The target is a PH domain-containing protein from Halobacteria, and the sequence used here may be just one domain of it. The binder is an antibody Fv.

Target: MVVDTGEEQKRTLVYREIIDRFWILWLMIEVRHDSVAVRLSPFQRSFRQISFREIDDIRITTYSSTTYDGWHWGLRRSSGGDTVYRLRGSRGVELVLTTGTRIFIGTQQPADLKAAITRAMESERAVE

Starting Fv: VH: QVQLQQSRAELARPGASVKMSCKASGYTSTDDLAQWVKQRPGQALEWIGYIDLEEDEIKNNQKFKDKATLTADKSSSTAYMQLSSLTSDDSAVYYCARYFKRPHYWGQGTTLTVSS VL: DIVLTQSPAILSVTPGDSVSLSCRASQSVDFYFHWYQQRSHESPRLLITYTFIRASGIPSRFSGNGSGTDFTLNINSVETEDFGMYFCQQSDSTPFTFGGGTKLEIK

The predicted pose of the binder on its target:
């Protein structure tokens, strides 16, 4: 019971969003001091952390389900490593990684999410 | 309690079209997705497609792309499937399955008989 | 299309037995996998969704496990209302496909 108190005090979140579908699927989005973390329950047991140093570009964009022939919402992976996390709506933030890999994160607040990531990245760089 | 009512059995001639309905009652939800499934006697279930009433999105099995047209009326919580250019191969029971929050409900099925 | 192969085709048991039904996919479907029950002259009903999530109202004697290509539906202590057909379904890639079914019948 004590572990939760220590974790809450040390963990700094710039942004958090939770999106659910059918009360079964849960997409959790966090902007941390050094990374963007995403988890789509129940398929992922833990967050995928995407370090700010891995991110080349951040774009607000629209996911089109007509360009995909599979699952229209949930976790979608391509053979090239591109990943889509989406449960609701078509709007989101696309992270372009240093490897060229793209990660789309569906969000109900794309401007706020992008701003949170940008601000956190600026704050991390300023710590020198 | 959610109830799904599918339209009554249909008898049609080859070349005709039929439109089936699947009406939900007793529940309102922002998560409303309707799937359509075909079952011929003694055969496995075959997925036709779905329509997401909340997101206004349709996915179709390519096999049924020119056969089945999925539509919906969100205000009445009714999903529709129109089958065109009917042949005897279209004779089957057609089920509607709806997602509302966690429950996954199936309608009673609509039997279609196509005879010359 | 992803082919789902269910085994066995027929499973004869006495009420009270515990059983496992198998379904194998021709390629990975991750956790996008579902189990349905269809009793004689009834509509299908969802038992398990996303591999291991019981649908609302489904008794705890039903459970699912697996991942990728190999999936199992478990029924602990079969009851008389459990006899009927069981189908698996994948929803990873369109077209979504169903297995051919396993008939659970009384011995």
């Amino acid at each position: 019971m004590v572990v939760d108190t220590g974790e809450e005090q040390k963990r700094t979140l710039v942004y958090r969003e939770i999106i659910d579908r059918f009360w079964i699927l849960w997409l959790m989005i966090e902007v941390r001091h050094d990374s963007v973390a995403v988890r789509l329950s129940p398929f992922q047991r833990s967050f995928r952390q995407i370090s700010f140093r891995e991110i080349d570009d951040i774009r607000i964009t629209t996911y089109s389900s007509t360009t995909y022939d599979g699952w229209h919402w949930g976790l979608r992976r391509s053979s090239g490593g591109d990943t889509v996390y989406r449960l609701r709506g078509s709007r989101g933030v696309e992270l372009v990684l240093t490897t060229g890999t793209r990660i789309f994160i569906g969000t109900q607040q794309p401007a706020d999410l992008k701003a949170a990531i940008t601000r956190a990245m600026e704050s991390e760089r300023a710590v020198e | 309690q959610v109830q799904l009512q599918q339209s009554r059995a249909e008898l049609a001639r080859p070349g005709a079209s039929v439109k089936m309905s699947c009406k939900a009652s007793g529940y309102t939800s922002t998560d409303d997705l309707a799937q359509w499934v075909k079952q011929r006697p003694g055969q496995a279930l075959e997925w036709i497609g779905y329509i997401d009433l909340e997101e206004d999105e349709i996915k179709n099995n390519q096999k049924f792309k020119d056969k089945a047209t999925l539509t919906a009326d969100k205000s009445s919580s009714t999903a529709y499937m129109q089958l065109s250019s009917l042949t005897s191969d279209d004779s089957a029971v057609y089920y509607c399955a709806r997602y509302f929050k966690r429950p996954h409900y199936w309608g009673q099925g609509t039997t279609l008989t196509v005879s010359s | 299309d992803i082919v789902l192969t269910q085994s066995p085709a027929i499973l004869s048991v006495t009420p009270g037995d515990s059983v496992s039904l198998s379904c194998r996919a021709s390629q990975s479907v991750d956790f996008y996998f579902h189990w349905y029950q269809q009793r004689s002259h009834e509509s299908p009903r969802l038992l398990i969704t996303y591999t291991f999530i019981r649908a609302s109202g489904i008794p705890s004697r039903f459970s699912g496990n697996g991942s990728g290509t190999d999936f199992t539906l478990n029924i602990n202590s079969v009851e008389t209302e459990d006899f009927g057909m069981y189908f698996c379904q994948q929803s990873d890639s369109t077209p979504f496909t169903f297995g051919g079914g396993t008939k659970l019948e009384i011995k």

The site is a patch of strands and loops. It offers aromatic and aliphatic side chains (Phe22, Trp23, Ile24, Leu25, Phe43, Trp71, His72, Trp73), several arginines (Arg21, Arg76, Arg86, Arg88) and the acidic Asp20 and Asp69. All structures and binding effects below come from computation and would have to be checked by experiment.

Antibody residues are marked VH or VL and numbered sequentially along each chain, while unmarked residues belong to the target. Each mutant is made from, and compared with, the best design so far, which I call the reference. At first that is the starting Fv.

## Mutant 1: VH D31K

VH D31K gives a predicted loss. In CDR-H1, VH Asp31 forms salt bridges with Arg21 and Arg88, packs against Arg21 and Phe22, and hydrogen bonds to the Phe22 backbone, although it also lies near the like-charged Asp20. The lysine mutant cannot be placed reliably on the target, so its contacts are unknown. A positive charge beside two arginines is the likely problem.

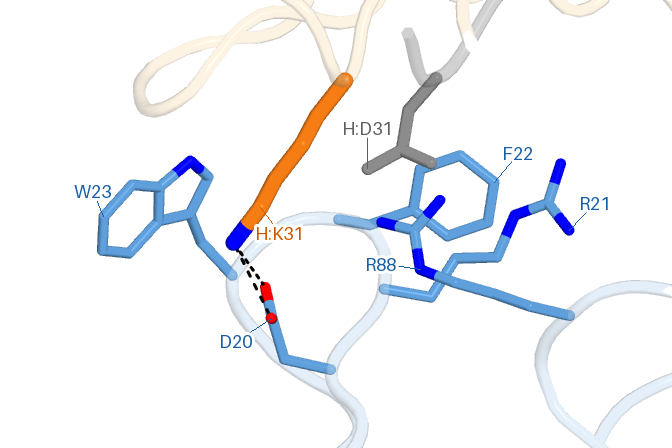
VH D31K near Asp20, Arg21, Phe22, Trp23 and Arg88, with the old side chain in gray, the new one in orange and target residues in blue. Only one of the repeated predictions is pictured each time, with dashes for its possible hydrogen bonds; the discussion ignores those that don't recur across predictions.

## Mutant 2: VL D92E

With VL D92E, predicted binding is essentially unchanged. VL Asp92 in CDR-L3 hydrogen bonds to Arg76 through its backbone, whereas the longer glutamate makes a salt bridge with that arginine. One polar contact replaces another, perhaps of similar worth, and the reference keeps its aspartate.

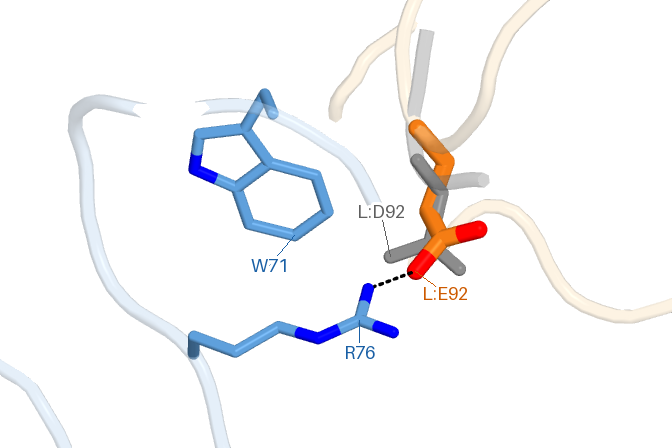
VL D92E with the target's Trp71 and Arg76.

## Mutant 3: VH D31S

The predicted effect of VH D31S is neutral, so it is not kept. Serine only grazes Arg21, Phe22 and Arg88, giving up the salt bridges and hydrogen bond of the aspartate. Meanwhile VH Glu54 forms salt bridges with both arginines, which may compensate. Read alongside the lysine mutant, this suggests that VH position 31 can do without a negative charge but copes poorly with a long, positive side chain.

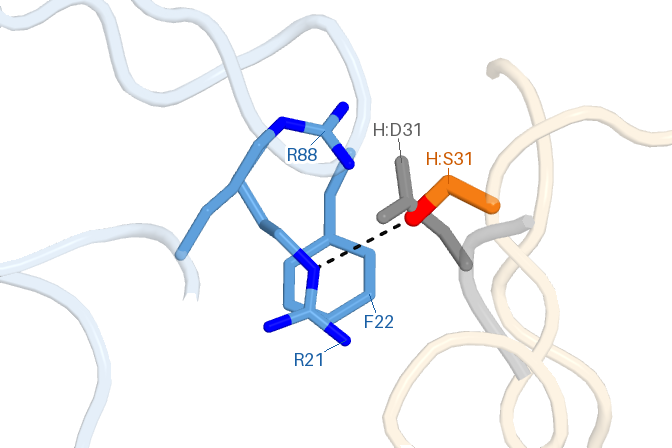
VH D31S beside Arg21, Phe22 and Arg88.

## Mutant 4: VL F52Y

VL F52Y is level with the reference by the score. VL Phe52 in CDR-L2 rests against Pro42, and tyrosine, with its added hydroxyl, hydrogen bonds to the backbone of that proline instead. Elsewhere, VH Lys101 trades packing on Trp23 for a hydrogen bond between their backbones. These exchanges appear to balance, and phenylalanine stays.

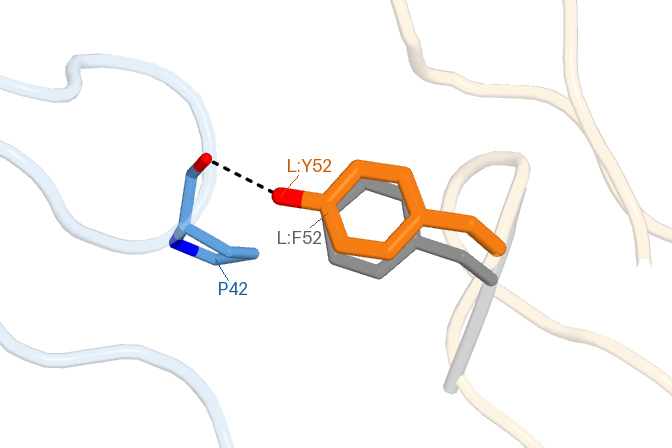
VL F52Y next to Pro42.

## Mutant 5: VL D30N

VL D30N brings neither a predicted gain nor a loss, and is set aside. VL Asp30 in CDR-L1 has a salt bridge with Arg77, while the uncharged asparagine makes no lasting contact with the target. That bridge seems to contribute little, as is common for ion pairs that compete with water.

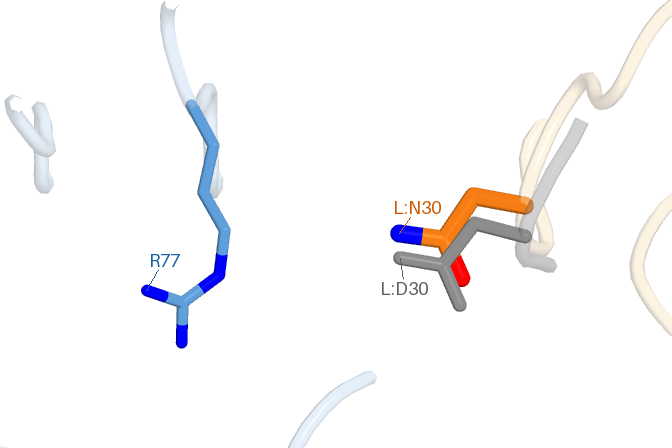
VL D30N and the target's Arg77.

## Mutant 6: VH E55D

Predicted binding is weaker with VH E55D. VH Glu55 in CDR-H2 lies against Arg88 and hydrogen bonds to the backbone of Gly89. Aspartate keeps the charge but is one methylene shorter, and the mutant yields no trustworthy binding mode. Reach may therefore matter here, though there are no dependable new contacts to confirm it.

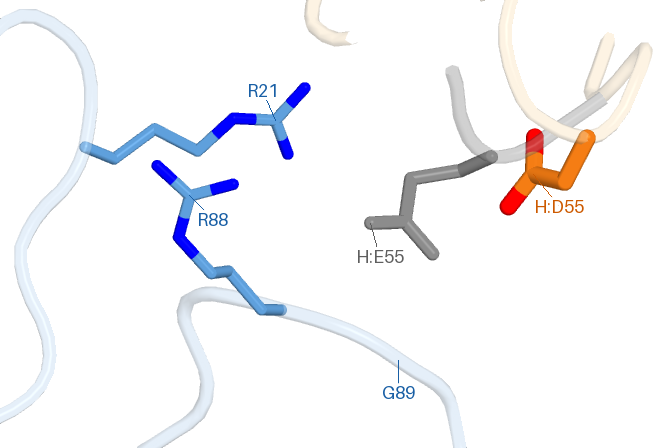
VH E55D laid onto the earlier design's pose, with Arg21, Arg88 and Gly89.

## Mutant 7: VL Y50E

The mutant carrying VL Y50E is inferior by the score. VL Tyr50 in CDR-L2 packs against Ile24, Leu25, Phe43 and Trp73, a distinctly hydrophobic group. With glutamate there, the model finds no convincing placement for the antibody. Presumably a carboxylate cannot replace the broad face of the ring and is costly to bury among these side chains.

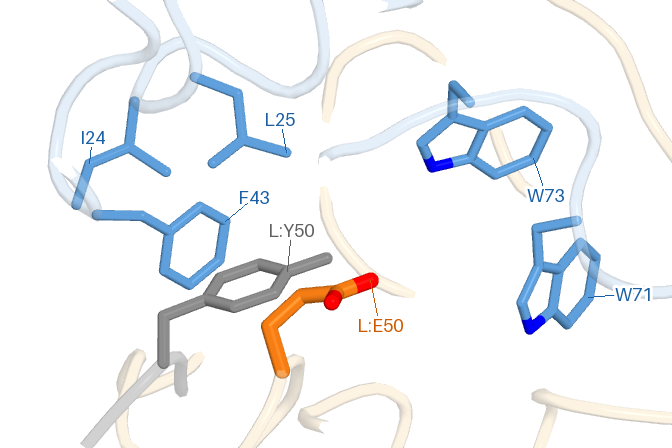
VL Y50E with Ile24, Leu25, Phe43, Trp71 and Trp73.

## Mutant 8: VL I53T

VL I53T leaves predicted binding about where it was. VL Ile53 in CDR-L2 just brushes Ile24 and Pro42, and the smaller, more polar threonine brushes only Pro42. VH Tyr50 gains packing on Trp71, while VH Asp31 loses its hydrogen bond to the Phe22 backbone and VL Phe52 its packing on Pro42. The position looks peripheral, and the starting Fv remains the reference.

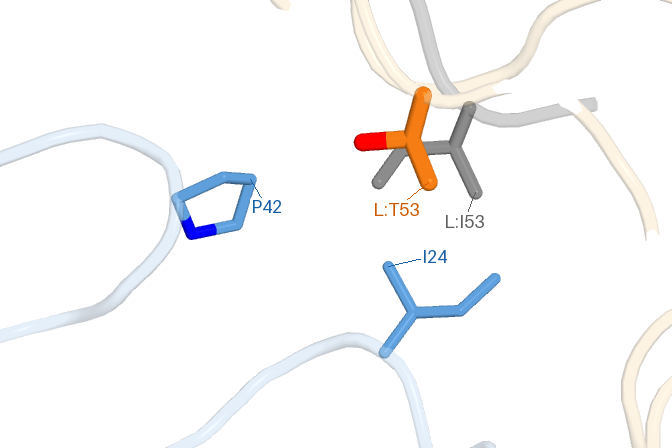
VL I53T near Ile24 and Pro42.

## Mutant 9: VH E57I

VH E57I gives a predicted gain. VH Glu57 in CDR-H2 hydrogen bonds to Ser65 and His72, packs on His72 and forms a salt bridge with Arg86. Isoleucine gives up all the polar contacts and simply packs against Ser65 and His72. Around it, VH Leu33 and VH Tyr50 gain packing on Trp71, and VH Tyr50 hydrogen bonds to the His72 backbone.

My inference is that a branched nonpolar side chain lets VH settle better against the Trp71–His72 loop, which is worth more than the lost salt bridge. This mutant becomes the reference.

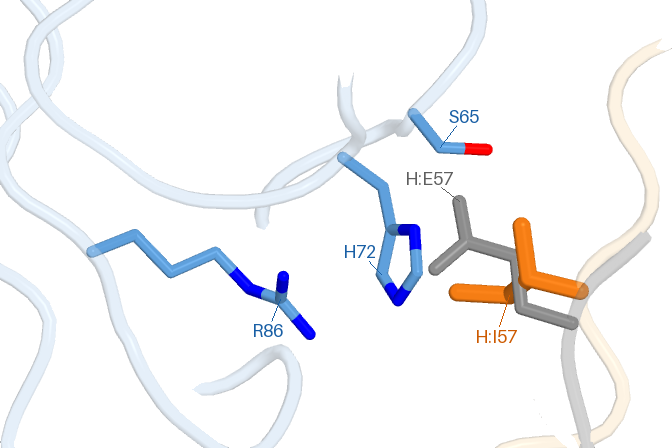
VH E57I with Ser65, His72 and Arg86.

## Mutant 10: VL Y32R

The modelled interface deteriorates with VL Y32R. In the reference, VL Tyr32 of CDR-L1 packs against Phe43, Trp71 and Arg76 and hydrogen bonds to Arg76 and the Leu75 backbone. The mutant adopts a different pose, in which the arginine packs on Trp26 and hydrogen bonds to Ser41 and the Ile24 backbone.

Tyrosine probably suits the original spot because it supplies both a ring and a hydroxyl, whereas arginine would bring a positive charge up to Arg76. The mutation is dropped.

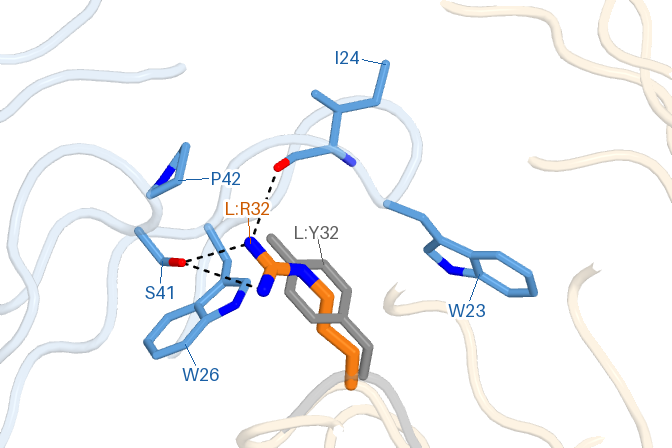
VL Y32R, with the old binder laid onto the new pose, near Trp23, Ile24, Trp26, Ser41 and Pro42.

## Mutant 11: VH Y99E

The predicted effect of VH Y99E is positive. VH Tyr99 in CDR-H3 packs against Phe22, and glutamate does so too, while VH Leu33 picks up a contact with the same ring. A smaller side chain may give the leucine room, but the contacts do not fully explain the result, since the new charge has no evident partner. The reference now carries VH E57I+Y99E.

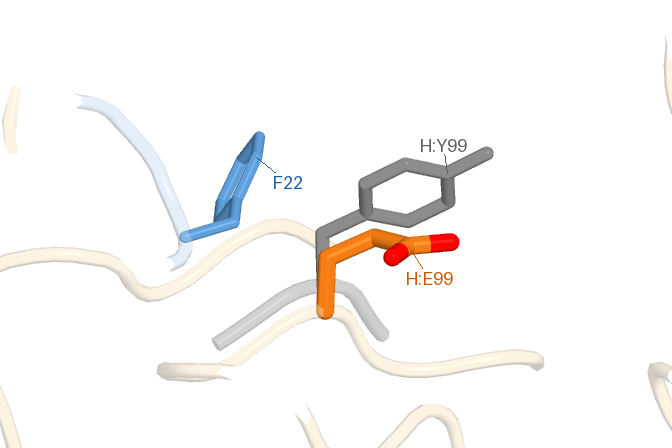
VH Y99E against Phe22.

## Mutant 12: VH P103G

Predicted binding is stronger with VH P103G. VH Pro103 in CDR-H3 has no persistent target contact, and glycine only skims Trp23, so the effect is probably indirect. VH Glu99 gains a hydrogen bond to Trp23, VH Glu54 forms salt bridges with Arg21 and Arg88, and VH Asp31 is no longer close to the like-charged Asp20. In exchange, VH Glu55 loses a salt bridge with Arg21 and VH Lys101 stops packing on Trp23.

Proline restricts the backbone and glycine frees it, which plausibly lets CDR-H3 adjust around Trp23. VH E57I+Y99E+P103G becomes the reference.

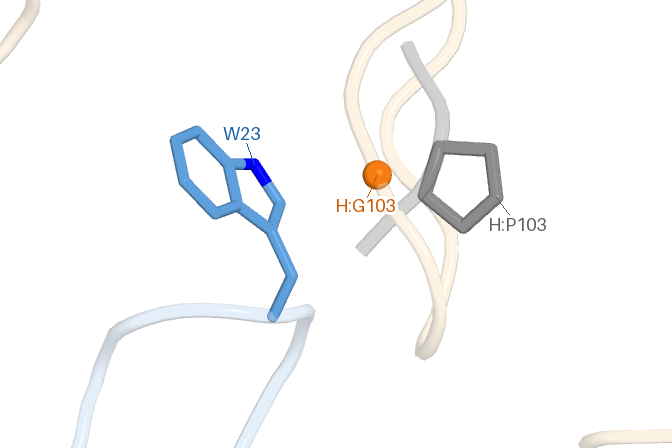
VH P103G near Trp23.

## Mutant 13: VL A55Q

VL A55Q makes no appreciable difference to predicted binding. VL Ala55 in CDR-L2 hardly reaches Trp23, whereas the longer glutamine packs against it. VH Ile57 also picks up packing on Ser65, but the backbone hydrogen bond between VH Phe100 and Trp23 disappears. The added contact may merely offset that loss, and alanine is retained.

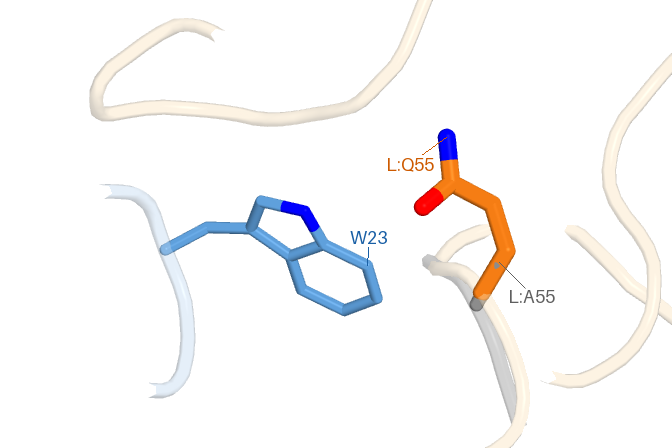
VL A55Q beside Trp23.

## Mutant 14: VL I53T

Made on the current reference, VL I53T is again about equal by the score. VL Ile53 now packs on Ile24, and threonine does the same. Both side chains are beta-branched, and the smaller one seems sufficient without offering any advantage. The reference is unchanged.

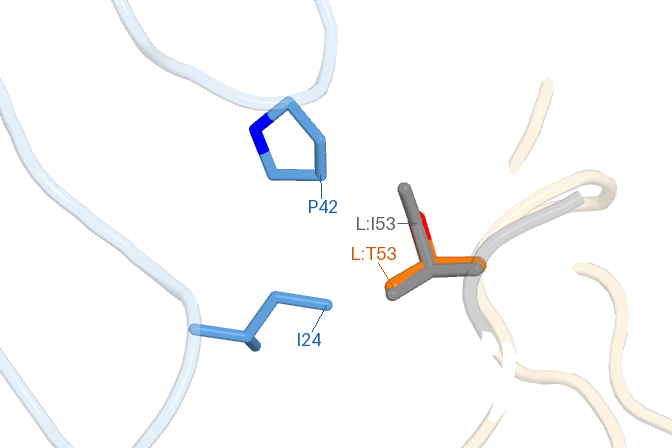
VL I53T with Ile24 and Pro42.

## Mutant 15: VL Y50H

VL Y50H results in a predicted loss and is not kept. VL Tyr50 here packs against Ile24, Leu25, Pro42 and Phe43, and histidine keeps all of these except Leu25. Also lost are the packing of VL Ile53 on Ile24 and the hydrogen bonds from VL Tyr32 to Arg76 and from VL Ser93 to Asp69. Together with the glutamate mutant, this suggests that a smaller, more polar side chain fills this hydrophobic patch poorly, even if it is aromatic.

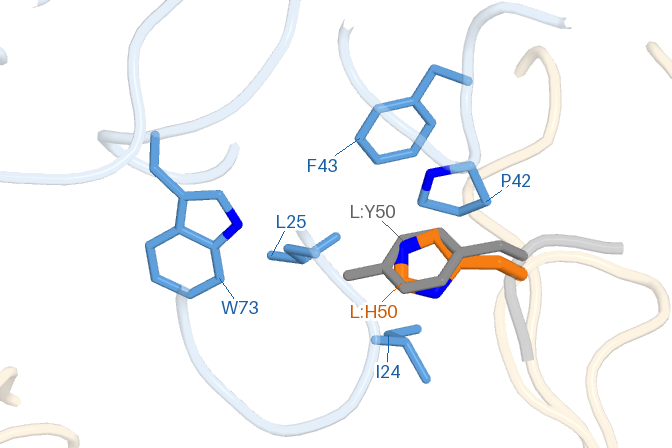
VL Y50H with Ile24, Leu25, Pro42, Phe43 and Trp73.

## The resulting design

The best design overall is VH E57I+Y99E+P103G, with VL unchanged. It shows a large predicted gain over the starting Fv, and its modelled interface is moderately confident.

Final Fv: VH: QVQLQQSRAELARPGASVKMSCKASGYTSTDDLAQWVKQRPGQALEWIGYIDLEEDIIKNNQKFKDKATLTADKSSSTAYMQLSSLTSDDSAVYYCAREFKRGHYWGQGTTLTVSS VL: DIVLTQSPAILSVTPGDSVSLSCRASQSVDFYFHWYQQRSHESPRLLITYTFIRASGIPSRFSGNGSGTDFTLNINSVETEDFGMYFCQQSDSTPFTFGGGTKLEIK

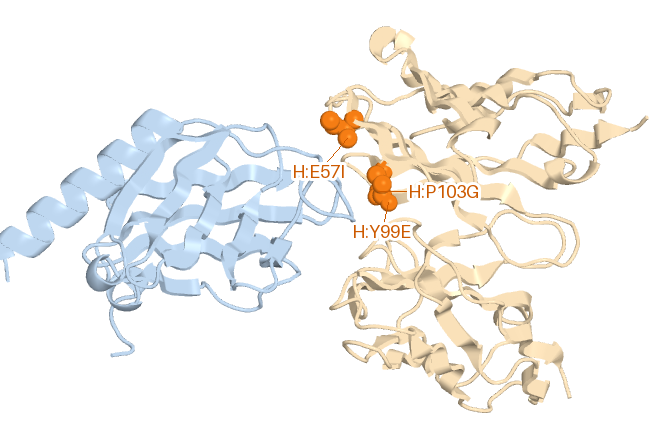
The whole final complex, with the target in pale blue, the binder in pale orange and side chains that differ from the start as orange spheres.

## What this target wants

The predictions favor tyrosines at two VL positions: VL Tyr50 over Ile24, Leu25, Pro42 and Phe43, and VL Tyr32 against Phe43, Trp71 and Arg76. In the final model, CDR-L3 adds packing on Trp71 and hydrogen bonds to Asp69, while VH Tyr50 contacts Trp71 and His72.

On VH, they favor nonpolar isoleucine at 57 against His72, glutamate at 99 beside Phe22 and Trp23, and flexible glycine at 103. VH Asp31, Asp52, Glu54 and Glu55 form an acidic cluster facing Arg21, Arg86 and Arg88, although serine is tolerated at VH 31. The substitutions tried at VL 30, 52, 53, 55 and 92 make little difference, so a salt bridge or extra contact is not automatically a benefit.

The changes to avoid, as modelled, are a positive charge near the target's arginines at VH 31 or VL 32, a shortened acid at VH 55, and a smaller polar or charged residue in place of VL Tyr50.